The target is a transcriptional regulator with the sequence: MLKIDAIAFFGSKTKLANVAGVRLASVAAWGELVPEGRAMRLQEASGGELQYDPKVYDEYRKAKRAGRLNNENHH

The starting binder is an antibody Fv: VH: QVQLVQSGAEVKKPGSSVKVSCKASGGSISRIRINWVRQAPGQGLEWMGGILAFIDLINYAQKFQGRVTITADKSTSTAYMELSSLRSEDTAVYYCARFIFRQPNKEEGGDVWGQGTTVTVSS VL: QSVLTQPPSASGTPGQRVTISCSGSSSNIGVSYVNWYQQLPGTAPKLLIYDNNRRPSGVPDRFSGSKSGTSASLAISGLQSEDEADYYCAALDSIEYYWVFGGGIKLTVL

Predicted complex (target, then binder):
Amino acid sequence: MLKIDAIAFFGSKTKLANVAGVRLASVAAWGELVPEGRAMRLQEASGGELQYDPKVYDEYRKAKRAGRLNNENHH
Amino acid sequence: QVQLVQSGAEVKKPGSSVKVSCKASGGSISRIRINWVRQAPGQGLEWMGGILAFIDLINYAQKFQGRVTITADKSTSTAYMELSSLRSEDTAVYYCARFIFRQPNKEEGGDVWGQGTTVTVSS
Amino acid sequence: QSVLTQPPSASGTPGQRVTISCSGSSSNIGVSYVNWYQQLPGTAPKLLIYDNNRRPSGVPDRFSGSKSGTSASLAISGLQSEDEADYYCAALDSIEYYWVFGGGIKLTVL
């Protein structure tokens, strides 16, 4: 679940924060993805228009490891 | 899946208002983010605002703030867009639409668009 | 004025490959995926490409998209006469609130 999709769907960072059950400052601190622990609540609140897919989070973590592994492989 | 059917064409005088309806069938409008987009003759697409009735969420594009009012009636599964203080440059086709987002549980199909409502503003 | 910039027109002949461009900024294409719309004369826009390069069901694989930096491209291979239409790019804007669109490009098939 992309943060930019969730902001656009709910109309503002403040409205997203309220729906996600977090403070506005927490939303500002999020990276590219909505935190995995908040995604199911947001899926329900969006009537299923925003979807939680564990594979999206798995692929994101895999891409970060590949970048780290590439750097470490030069050791 | 859901279909969006809009009200018919309208001819309006400058200074008046227009209210376009968008009825959802095959699904509930309350859990669908309905957007309004217009297209002037020979011009591109312009987002005007949107509504998610489920949580009373309404947003307007800055350009239309103060002139546009977007509402929904859950009991009739219908969204409305009203544009006031009409000018000749408001002559356009007005669409309601549901946009898809990146996430995959809706693997088939694309956006859902109404057929469009032509509004002509002339004296 | 459209937020995203597209050339006003392009042309090609049947069977050829055409590439349609879209330029944005760091506040939209730079941080967002890009969608593409096809609009046939007198009809509503139809989603052609989403998430930079994904096709909805029913869209032929001769349509492909790509994104690099703050720019995006739609490629149409094996060009057909029915591909004559207007094409729009769209992205989410990270400063404002929602979708921003290109001005559209009229594709003519000669």

Residues are numbered sequentially along each chain, not by an antibody convention. Every structure and binding outcome described here is computed, and none has been measured.

The site is largely helical. Target F9 and F10 meet heavy-chain R33, L52, I55, L57 and F101, while target L2, I4, D5 and A8 face light-chain Y33, L92 and Y98. In an adjoining loop, target E49 forms a salt bridge with heavy-chain R98. Each step mutates the running best, initially the starting Fv.

## Step 1

Heavy-chain F54→L/P104→Y is predicted to be neutral and is not kept. In CDR-H2, F54 rests against target A45, which the smaller leucine only grazes. In CDR-H3, P104 brushes target Q51, and tyrosine finds no lasting partner. New contacts elsewhere, including heavy-chain L52 with target S46, may offset these losses.

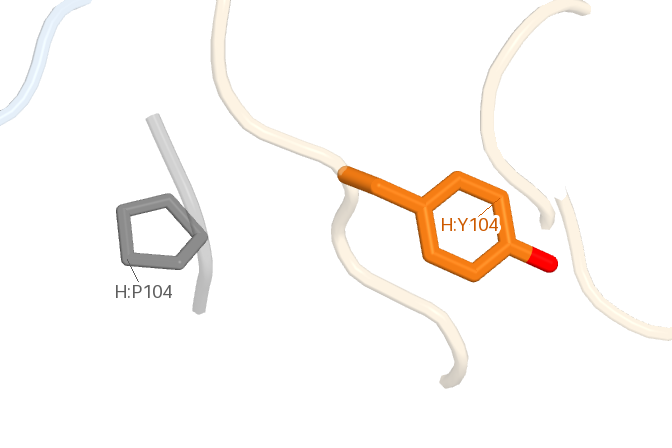
Heavy-chain P104→Y, with the old binder overlaid on the new pose, shows the old side chain in gray and the new in orange, with no target residue (blue in the close-ups) near enough to draw. Each close-up shows one of several predicted models, with close polar atoms joined by dashes; the text goes by what most predictions agree on, which may be fewer bonds.

## Step 2

Heavy-chain R98→K with light-chain Y97→F leaves the modelled interaction about as strong, and the running best stands. Lysine stays against target E49 but loses the salt bridge. In CDR-L3, phenylalanine lies against target I7 and K13, whereas tyrosine only skimmed target A8. The two effects may cancel, or both may be small.

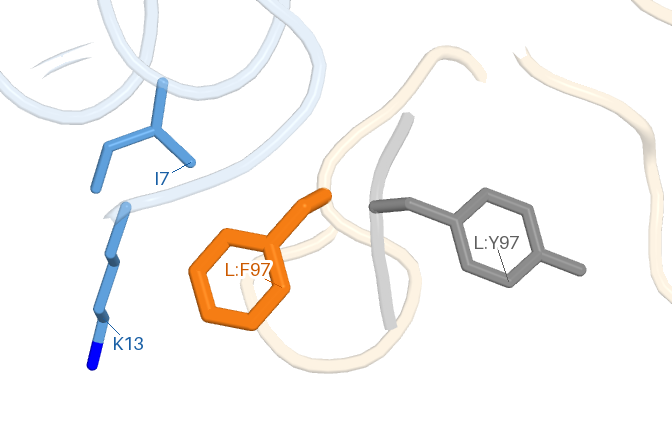
Light-chain Y97→F is shown with target I7 and K13.

## Step 3

Heavy-chain R33→K/F101→Y gives a far better predicted binder, which becomes the running best. In CDR-H1, arginine hydrogen-bonds to the backbone of target F9, while lysine reaches the backbones of both A8 and F9. Its compact ammonium group plausibly suits carbonyls exposed near the helix end. In CDR-H3, tyrosine retains phenylalanine's contacts with target D5, F9 and L50, though not A8. This step alone cannot divide the credit.

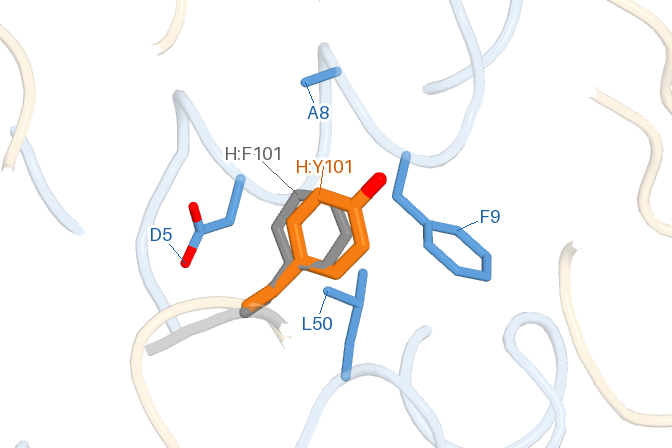
Heavy-chain F101→Y is shown with target D5, A8, F9 and L50.

## Step 4

Heavy-chain K33→V/N105→T is predicted to be very harmful and is discarded. The complex cannot be modelled reliably, so the new contacts are unknown. A valine side chain cannot replace lysine's hydrogen bonds to target A8 and F9, but changing N105, which lay against target Q51, may also matter.

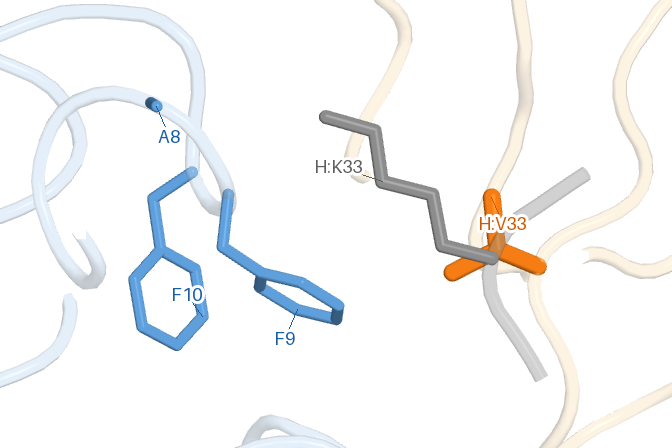
Heavy-chain K33→V is shown with target A8, F9 and F10.

## Step 5

Heavy-chain R102→Y/Q103→R is predicted to be harmless but brings no gain, and is not carried forward. Tyrosine touches target L2 as arginine did, and its hydrogen bond to target D5 uses its backbone, requiring no particular side chain. Position 103 stays at the fringe, near target Q51, which may explain its tolerance.

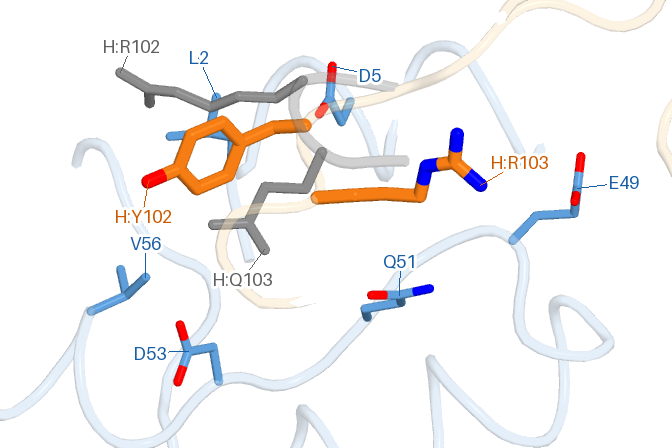
Heavy-chain R102→Y/Q103→R is shown with target L2, D5, E49, Q51, D53 and V56.

## Step 6

With heavy-chain K33→R/F99→L, the modelled interaction gets much weaker, and both mutations are dropped. No dependable binding arrangement emerges. Arginine may fit the backbone of target A8 and F9 less well than lysine, yet the starting Fv accommodates it. F99 has no stable target contact, so any contribution from it is probably indirect, perhaps through the shape of CDR-H3.

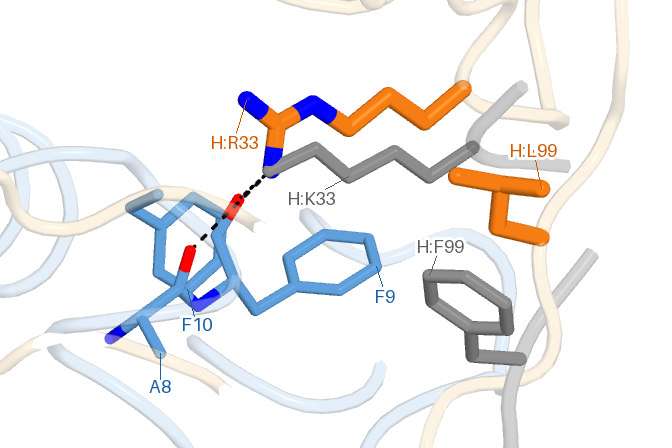
Heavy-chain K33→R/F99→L is shown with target A8, F9 and F10.

## Step 7

Heavy-chain Y101→K with light-chain L92→H is predicted to be strongly deleterious and is rejected. The binder shifts, and lysine lies against target E49, abandoning the D5, F9 and L50 surface that tyrosine covered. Histidine in CDR-L3 keeps target A8 but loses I4. Both mutations put polar groups where nonpolar packing existed, a likely source of the penalty.

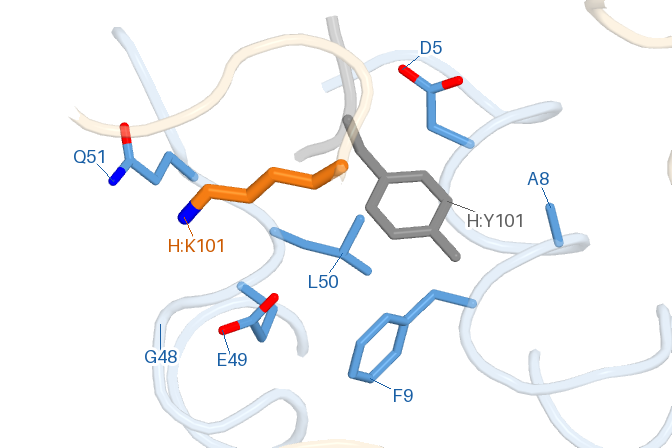
Heavy-chain Y101→K is shown with target residues including D5, F9, E49 and L50.

## Step 8

Heavy-chain Y101→V/K106→F is a far poorer predicted binder than the running best. Valine retains target F9 but not D5 or L50, and light-chain Y33 loses its hold on target L2 and D5. Heavy-chain position 106 goes from grazing target Q51 to having no persistent contact. Hydrophobicity without a ring's reach therefore seems insufficient at 101.

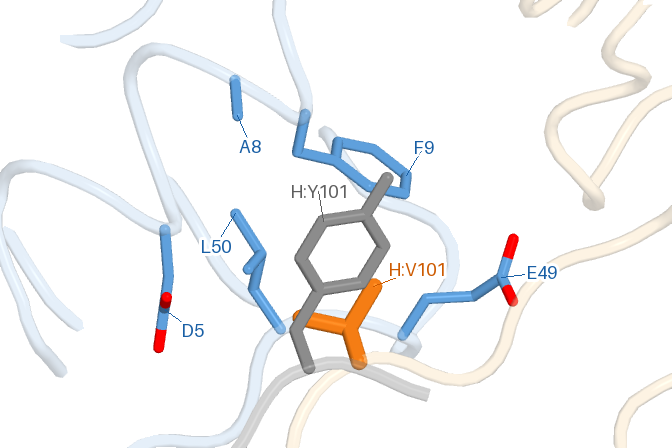
Heavy-chain Y101→V is shown with target D5, A8, F9, E49 and L50.

## Step 9

Combining heavy-chain Y101→Q with light-chain Y97→T makes the modelled interaction far weaker, so neither is kept. Glutamine meets target F9 and E49 but gives up D5 and L50. Light-chain Y97 lies against target I4, I7 and K13 in the running best, whereas threonine makes only glancing contacts. Losing either aromatic surface could be responsible.

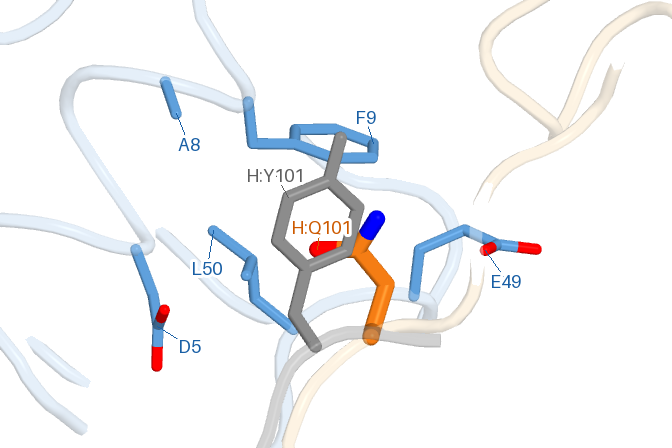
Heavy-chain Y101→Q is shown with target D5, A8, F9, E49 and L50.

## Step 10

Light-chain Y33→H/S94→F is predicted to be harmful and is set aside. In CDR-L1, tyrosine sits against target L2 and D5 and hydrogen-bonds to D5, but the shorter histidine holds neither. Phenylalanine covers target I4 and A8, where serine only brushed I4, but light-chain L92 loses its own contact with I4. The added packing apparently does not make up for these losses.

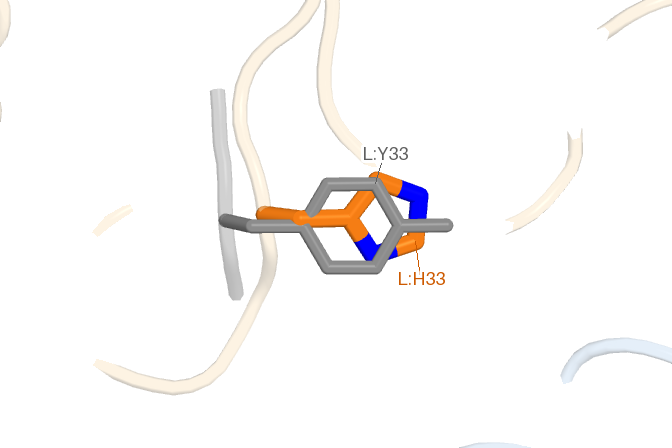
Light-chain Y33→H is shown with the old binder overlaid on the new pose and no target residue close enough to draw.

## Step 11

Heavy-chain K33→Y with light-chain Y97→W yields a much poorer predicted binder, and the running best is unchanged. The Fv has no reliable placement, so contacts cannot explain the result. Tyrosine removes the charged donor facing target A8 and F9, and tryptophan might crowd target I4, I7 and K13.

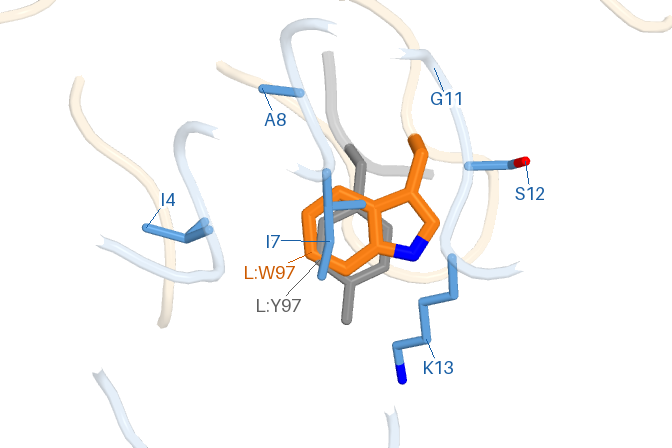
Light-chain Y97→W is shown with target I4, I7, A8, G11, S12 and K13.

## Step 12

Heavy-chain Y101→F alone is predicted to be deleterious, so tyrosine stays. Both rings contact target D5, F9 and L50, so the comparison isolates a benefit of the hydroxyl that the contacts do not explain. The loss is smaller than the gain in step 3, suggesting that heavy-chain K33 contributes there too.

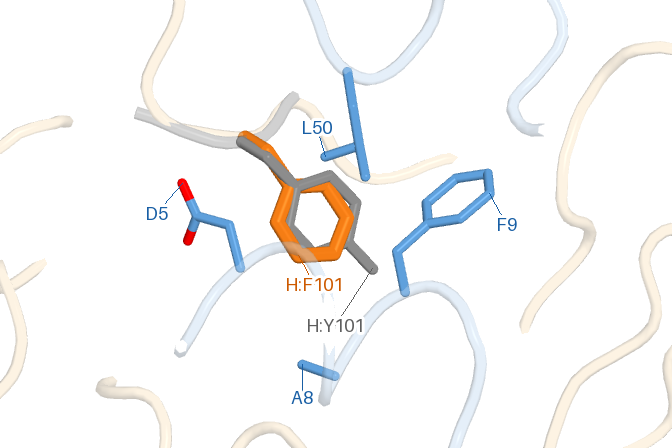
Heavy-chain Y101→F is shown with target D5, A8, F9 and L50.

## Step 13

The modelled interaction gets weaker with heavy-chain K33→M and light-chain L92→H, and neither is retained. Methionine preserves packing against target F9 but cannot make lysine's hydrogen bonds, and heavy-chain Y101 slips off target D5 and L50. Histidine again loses target I4. Lysine's charged tip seems to matter beyond its length, although histidine may share the blame.

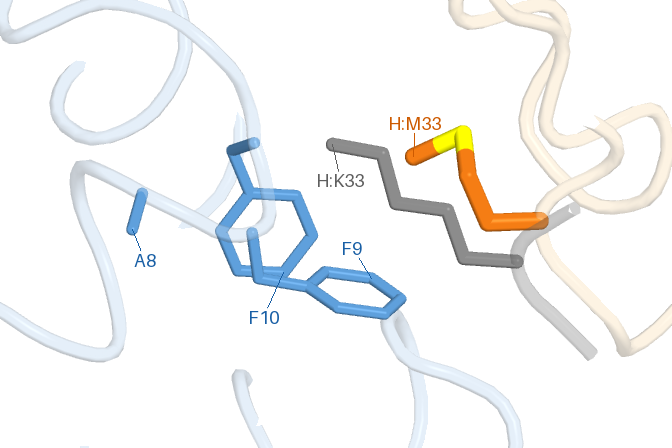
Heavy-chain K33→M is shown with target A8, F9 and F10.

## Step 14

Heavy-chain F54→H with light-chain L92→I is predicted to be beneficial, and both enter the running best. Histidine replaces nonpolar contact with target A45 by a hydrogen bond to its backbone, plausibly suiting another helix end. Isoleucine maintains leucine's contacts with target I4 and A8, and heavy-chain P104 now meets target D53. Neither mutation is tested alone, so the credit is unresolved.

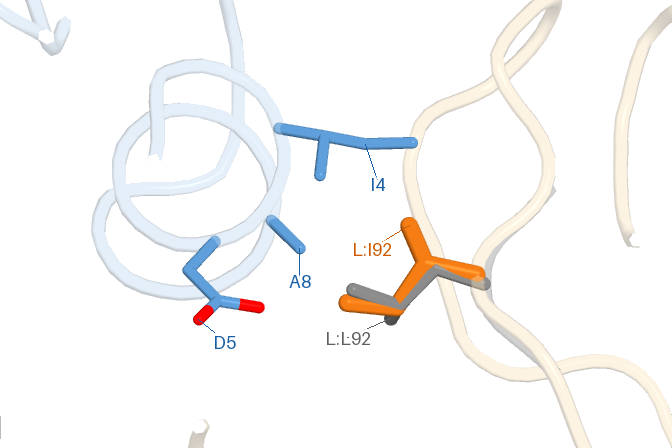
Light-chain L92→I is shown with target I4, D5 and A8.

## Step 15

Heavy-chain I55→L is predicted to be helpful and is carried forward. This CDR-H2 residue keeps its contact with target F10 and now also reaches V19. Because the side chains are isomers, the gain probably reflects shape, with leucine's more distant branch fitting the hydrophobic patch better.

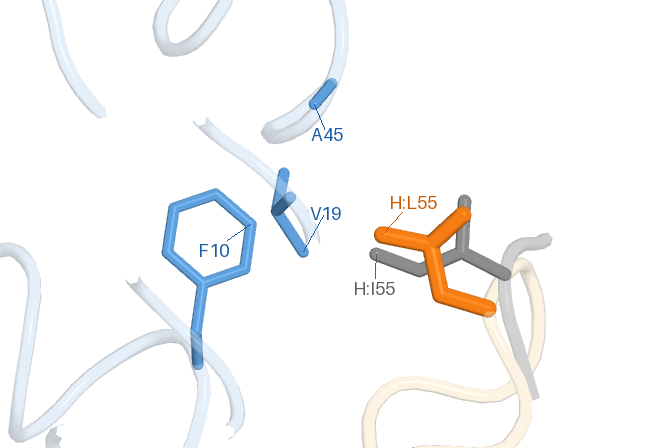
Heavy-chain I55→L is shown with target F10, V19 and A45.

## Final design and target preferences

The overall best carries heavy-chain R33→K/F54→H/I55→L/F101→Y and light-chain L92→I. It is a far better predicted binder than the starting Fv, with a confidently modelled interface.

Its sequence is: VH: QVQLVQSGAEVKKPGSSVKVSCKASGGSISRIKINWVRQAPGQGLEWMGGILAHLDLINYAQKFQGRVTITADKSTSTAYMELSSLRSEDTAVYYCARFIYRQPNKEEGGDVWGQGTTVTVSS VL: QSVLTQPPSASGTPGQRVTISCSGSSSNIGVSYVNWYQQLPGTAPKLLIYDNNRRPSGVPDRFSGSKSGTSASLAISGLQSEDEADYYCAAIDSIEYYWVFGGGIKLTVL

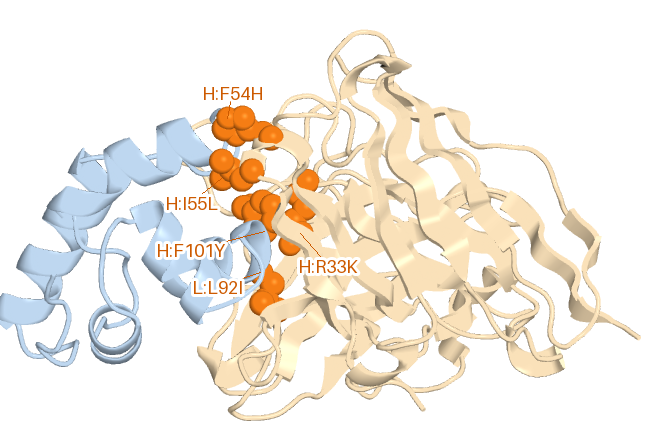
The final complex shows the target in pale blue and the binder in pale orange, with side chains that differ from the start as orange spheres.

The predictions favor a binder anchored around target F9. Heavy-chain 33 does best as lysine, donating hydrogen bonds to the backbone of target A8 and F9, and heavy-chain 101 as tyrosine, spanning target D5, F9 and L50. Leucine at heavy-chain 55 extends the nonpolar contact across target F10 and V19. Histidine at heavy-chain 54 is compatible, although its hydrogen bond is not evident in the final model.

On the light chain, the favored designs offer Y33 to target L2 and D5, a branched aliphatic residue at 92 to target I4 and A8, and a single aromatic ring at 97 to target I7 and K13. Heavy-chain 102 to 104 tolerate the replacements tried.

The predictions argue against nonpolar or bulky replacements for heavy-chain K33, nonaromatic residues at heavy-chain 101, and histidine at light-chain 33 or 92. These warnings come from paired mutations, so they are less certain than the directly isolated preferences for tyrosine over phenylalanine at heavy-chain 101 and leucine over isoleucine at heavy-chain 55.